Interviewer: The target is signal recognition particle 19 kDa protein from Desulfurococcales: MSRDYKGRKIVIYPQYIDSTIPRSRGRRIPRNLAVSKPKIEEIIKAANELGLNPQYEESAYPKYWWMKGRVIVDKVGSKLNTLKIIAKKIKDLRK

The starting design is an antibody Fv: VH: QVQLVQSGAEVKKPGASVKVSCKASGYTSKYYYINWMRQAPGQGLEWMGWIFPSDGDTTYADKFQGRVTFTLDTSISTAYMELSRLRSDDTAVYYCARGKYDSIYYFTYWGQGTLVTVSS VL: DVVMTQSPLSLPVTLGQPASISCRSSQSLDYAGVSRFLHWYLQKPGQSPQLLIYLASKRASGVPDRFSGSGSGTDFTLKISRVEAEDVGVYYCMQSLNGLSTFGQGTKLEIK

How does it sit?

Designer: All structures and binding effects here are computed predictions rather than measurements. With each chain numbered sequentially, heavy-chain Y31 and F52 rest against the target helix around I44, while heavy-chain D55 and D57 form salt bridges with target K45. CDR-H3 lies along target N48 and the stretch from G51 to Y56. The light chain meets target L50, G51, D74 and V76.

Interviewer: Does binding go down after light-chain N98G?

Designer: Yes, predicted binding goes down, so the starting design remains the current lead. This CDR-L3 position has no steady target contact before or after, so contacts don't explain the loss.

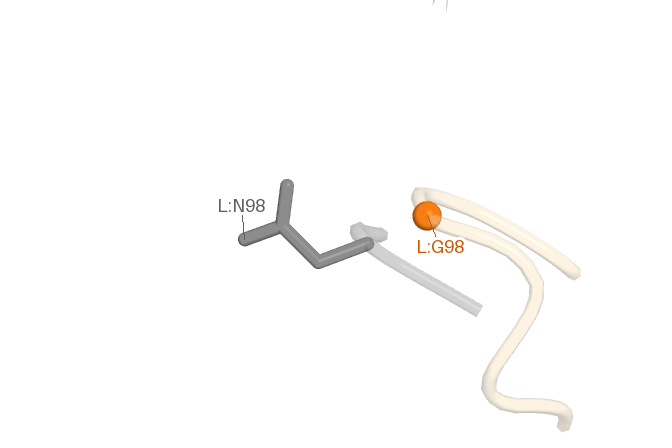
Light-chain N98G, with no target residue near enough to draw; close-ups show old side chains in gray, new ones in orange and target residues in blue. Dashes in these pictures mark polar contacts in a single prediction; only those that persist from model to model count as bonds in the text.

Interviewer: Would heavy-chain P53L outcompete the current lead?

Designer: No, it is predicted to lose, and is set aside. Neither residue at this CDR-H2 position steadily touches the target. Heavy-chain Y105 gains a hydrogen bond to the backbone of target L52, which leaves the decline unexplained.

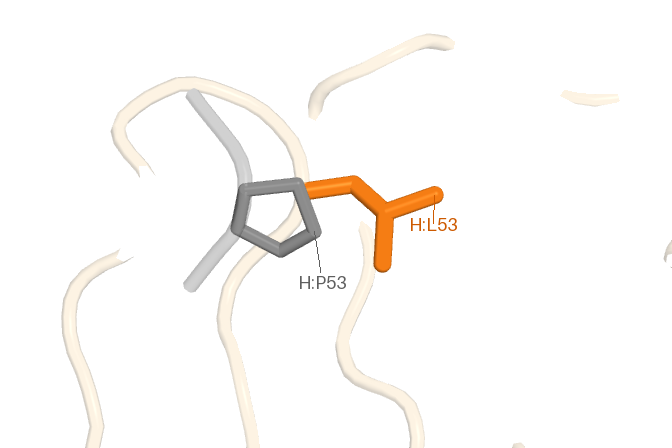
Heavy-chain P53L, with no target residue near enough to draw.

Interviewer: Is heavy-chain D102S with light-chain N98G expected to increase affinity?

Designer: Yes, an increase is expected, and both changes carry forward. In CDR-H3, serine keeps the aspartate's contacts with target I44, N48 and Y56, and adds packing and a backbone-to-backbone hydrogen bond with target P54. Other contacts shift, and heavy-chain S54 loses its hydrogen bond to target E41. Since N98G alone fares worse, the gain points to serine, perhaps because a small, neutral residue sits closer to the target backbone.

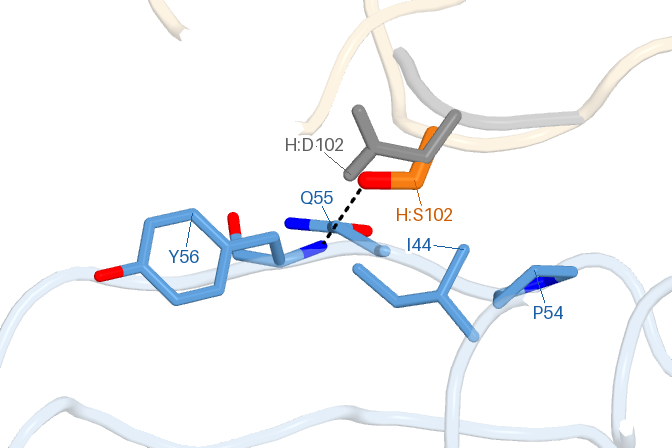
Heavy-chain D102S beside target I44, P54, Q55 and Y56.

Interviewer: Compare light-chain Y31F/F37Y with the current lead: which binds more tightly?

Designer: Neither; they are modelled as equivalent, so the lead stays. In CDR-L1, position 31 loses its hydroxyl and most of its contact with target L50, while position 37 gains a hydroxyl and a hydrogen bond to the backbone of target G51. The effects may cancel.

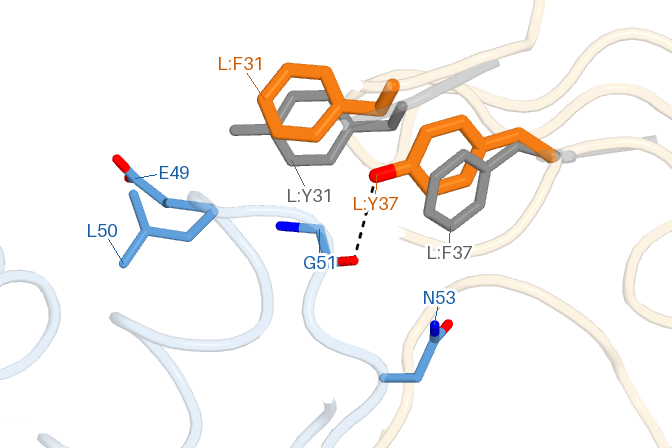
Light-chain Y31F/F37Y beside target E49, L50, G51 and N53.

Interviewer: Is binding lower or higher after heavy-chain Y31F/S54T?

Designer: Far lower in the prediction. The CDR-H1 phenylalanine still lies against target I40, E41, I44 and Y56, and the CDR-H2 threonine now leans on target E41. These contacts don't account for the drop, and neither change can be singled out.

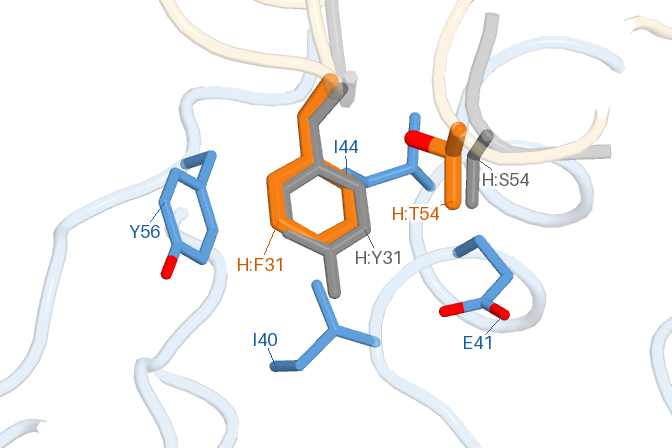
Heavy-chain Y31F/S54T beside target I40, E41, I44 and Y56.

Interviewer: Does binding fall after heavy-chain S102R?

Designer: Yes, predicted binding falls sharply, and the complex can't be placed reliably. A long, charged arginine probably cannot fit where serine nestles against target I44 and P54.

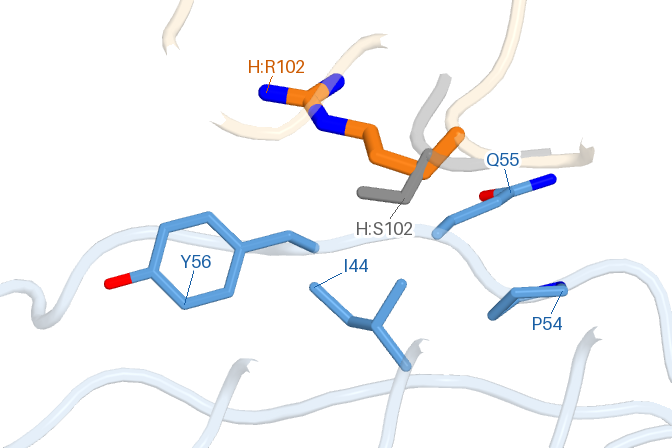
Heavy-chain S102R beside target I44, P54, Q55 and Y56.

Interviewer: Would heavy-chain S102T outcompete the current lead?

Designer: No, it is expected to lose. Threonine keeps the backbone hydrogen bonds to target N48 and P54, but its packing moves from P54 to Y56, and the hydrogen bond to Y56 switches to P54. Its extra methyl may force a less comfortable fit.

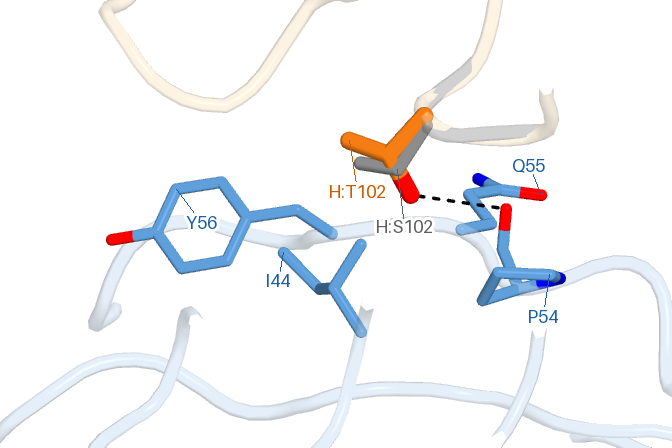
Heavy-chain S102T beside target I44, P54, Q55 and Y56.

Interviewer: Is heavy-chain F52N/Y105Q expected to increase affinity?

Designer: No; a large decrease is expected, with no dependable binding arrangement. The pair removes the aromatic ring covering target E41, I44 and K45 and the one covering target N48, G51 and N53. Lost packing is a plausible cause, though this trial can't divide the blame.

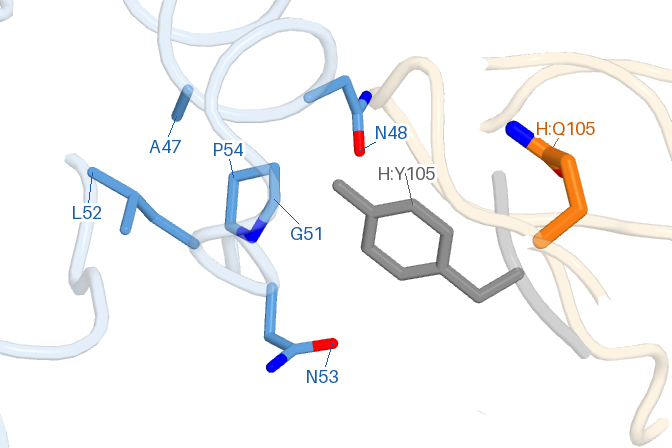
Heavy-chain Y105Q, laid onto the earlier design's pose, beside target N48, G51 and N53.

Interviewer: Which binds more tightly, heavy-chain Y27F or the current lead?

Designer: Neither; their predictions look equivalent, so tyrosine stays. Neither ring at this CDR-H1 position makes lasting target contact, which suggests the hydroxyl matters little.

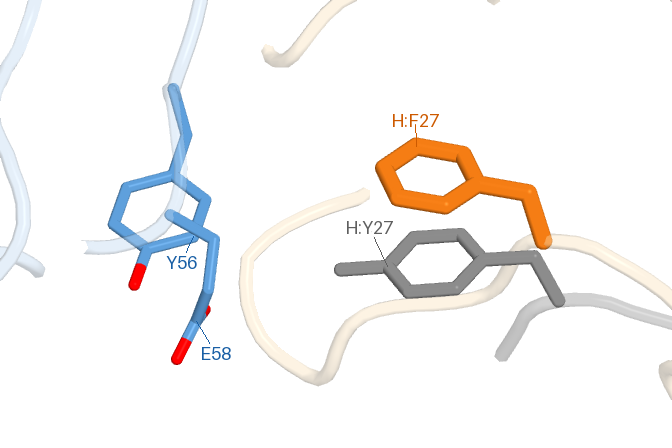
Heavy-chain Y27F with target Y56 and E58.

Interviewer: Is binding lower or higher after heavy-chain S102I?

Designer: Much lower, as modelled. Isoleucine touches target I44, P54, Q55 and Y56 but loses all of serine's hydrogen bonds. Its branched bulk may hold the loop away from the target backbone, a cost that broader packing apparently can't repay.

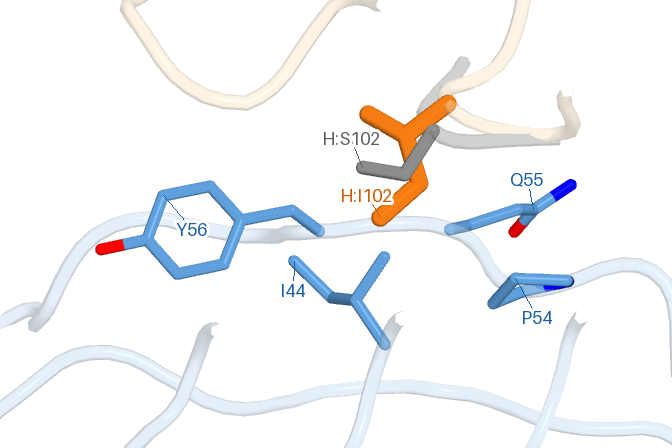
Heavy-chain S102I beside target I44, P54, Q55 and Y56.

Interviewer: Does binding go down after heavy-chain Y33E with light-chain L55T?

Designer: Yes, predicted binding drops steeply, and no trustworthy pose emerges. The CDR-H1 tyrosine only grazes target I44, K45 and N48, and the CDR-L2 leucine brushes target N53. Either might support neighbouring binder loops, but such light contacts don't explain the loss.

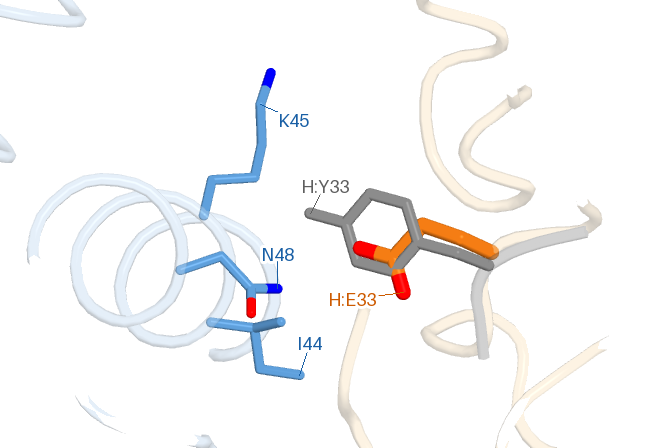
Heavy-chain Y33E, laid onto the earlier design's pose, beside target I44, K45 and N48.

Interviewer: Would heavy-chain Y105N outcompete the current lead?

Designer: Yes, it is predicted to, and it becomes the lead. This CDR-H3 asparagine keeps the hydrogen bond to the backbone of target N48, giving up the ring's packing and the bond to target G51. Meanwhile, heavy-chain S54 regains its bond to target E41, heavy-chain Y106 settles against target N53, and light-chain F37 reaches target L50. A smaller residue may let its neighbours seat better.

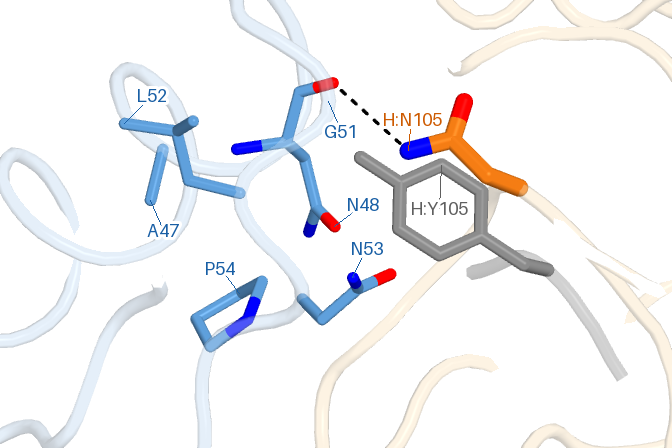
Heavy-chain Y105N beside target N48, G51 and N53.

Interviewer: Is heavy-chain S103I expected to increase affinity?

Designer: No; essentially no change is expected, and serine stays. Isoleucine makes firmer contact with target N53, but its CDR-H3 neighbour Y106 stops packing there, which looks like an even trade.

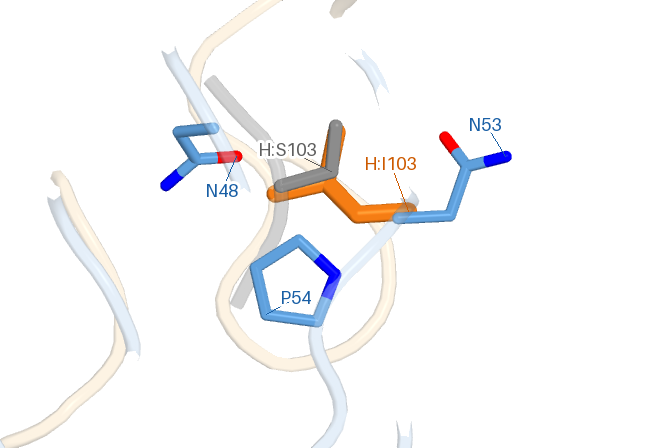
Heavy-chain S103I beside target N48, N53 and P54.

Interviewer: Compare heavy-chain P53L/I104R with the current lead: which binds more tightly?

Designer: The variant, by prediction, so both changes are kept. Arginine preserves isoleucine's packing and backbone hydrogen bond with target N48 and adds a salt bridge to target E49. Leucine still has no steady contact and fares worse alone in the starting design. The charge pairing is therefore the likelier cause, although no trial isolates I104R.

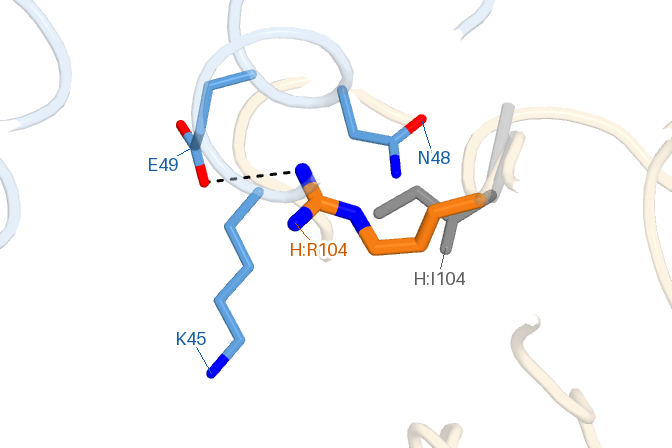
Heavy-chain I104R beside target K45, N48 and E49.

Interviewer: Is binding lower or higher after light-chain G98N?

Designer: Neither; computed binding is essentially the same, so glycine stays. Both residues only skim target E49, and this reversal suggests the glycine contributes little to the current lead.

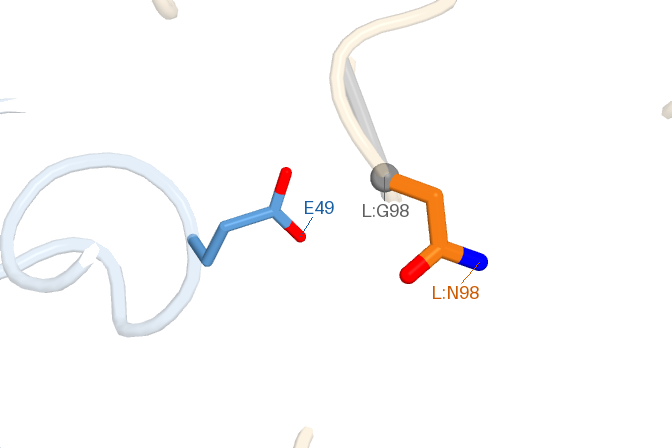
Light-chain G98N beside target E49.

Interviewer: Does binding fall after heavy-chain S54F?

Designer: No, it is predicted to stay level, and the lead is unchanged. Phenylalanine still rests on target E41 but loses serine's hydrogen bond to it. Either that bond is worth little or the ring compensates.

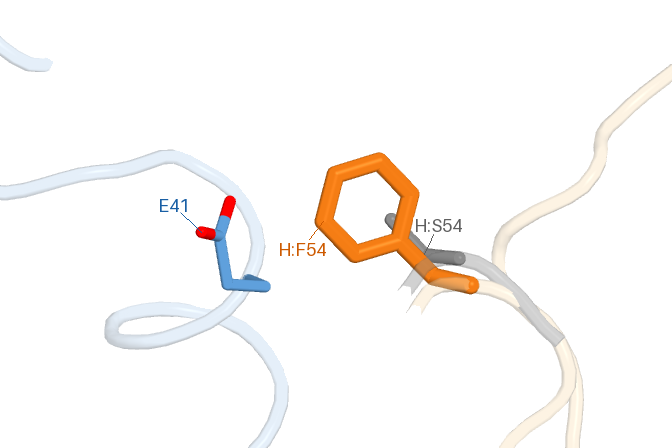
Heavy-chain S54F beside target E41.

Interviewer: Would heavy-chain S102F with light-chain G98H outcompete the current lead?

Designer: No, the pair is expected to lose. Histidine gains a hydrogen bond to target E49. Phenylalanine keeps serine's backbone bonds but lies against target Q55 and Y56 instead of I44 and P54. That shift may outweigh the new bond, though this trial doesn't separate them.

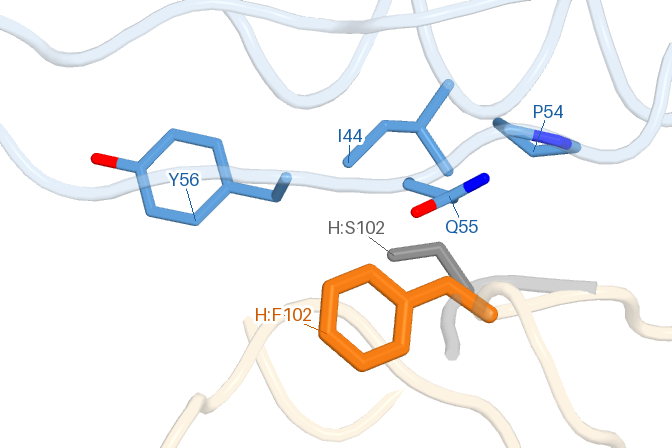
Heavy-chain S102F beside target I44, P54, Q55 and Y56.

Interviewer: Is heavy-chain S102F alone expected to increase affinity?

Designer: No; a decrease is expected, so serine stays. The ring again lies on target Q55 and Y56, and here the backbone bond to target P54 is lost too. Phenylalanine is thus unfavorable without the histidine, probably because it can't occupy serine's niche.

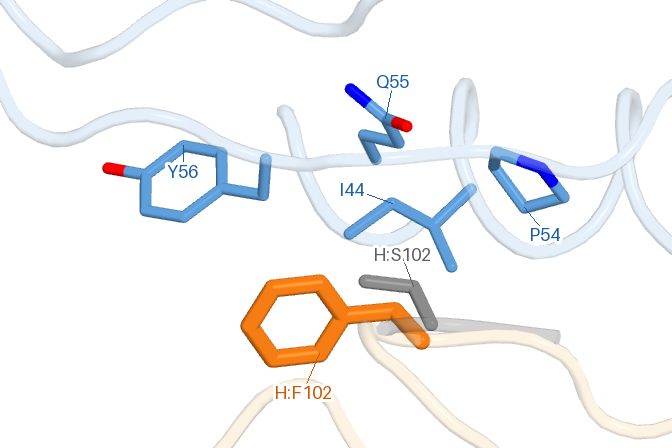
Heavy-chain S102F with target I44, P54, Q55 and Y56.

Interviewer: Which design is best overall?

Designer: The one with heavy-chain P53L/D102S/I104R/Y105N and light-chain N98G. It is predicted to bind far better than the start, with a confidently modelled interface.

Its sequence is: VH: QVQLVQSGAEVKKPGASVKVSCKASGYTSKYYYINWMRQAPGQGLEWMGWIFLSDGDTTYADKFQGRVTFTLDTSISTAYMELSRLRSDDTAVYYCARGKYSSRNYFTYWGQGTLVTVSS VL: DVVMTQSPLSLPVTLGQPASISCRSSQSLDYAGVSRFLHWYLQKPGQSPQLLIYLASKRASGVPDRFSGSGSGTDFTLKISRVEAEDVGVYYCMQSLGGLSTFGQGTKLEIK

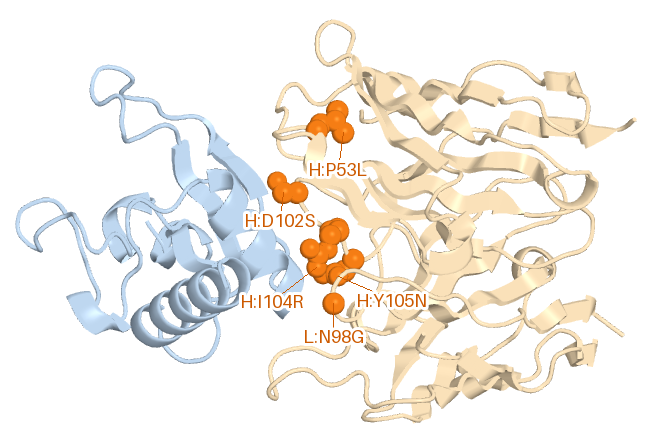
The whole final complex, with the target pale blue, the binder pale orange and side chains that differ from the start as orange spheres.

Interviewer: What does this target want from a binder?

Designer: The predictions favor a CDR-H3 that fits closely against target I44, N48 and P54. Heavy-chain 102 does best as small, unbranched serine, ahead of aspartate, threonine and phenylalanine and far ahead of isoleucine and arginine. Heavy-chain 105 prefers compact, polar asparagine to tyrosine, and heavy-chain 104 appears to suit a long, positive side chain that reaches target E49.

Around that loop, the best design retains aromatic heavy-chain Y31 and F52 on the helix, acidic heavy-chain D55 and D57 at target K45, CDR-L1 against target L50 and G51, and light-chain K58 at target D74, though no trial isolates their contributions.

The predictions argue against the paired changes heavy-chain Y31F/S54T, heavy-chain F52N/Y105Q, and heavy-chain Y33E with light-chain L55T. They also give no reward for bulk alone at heavy-chain 54 or 103. What they seem to favor is close backbone hydrogen bonding and matched charges.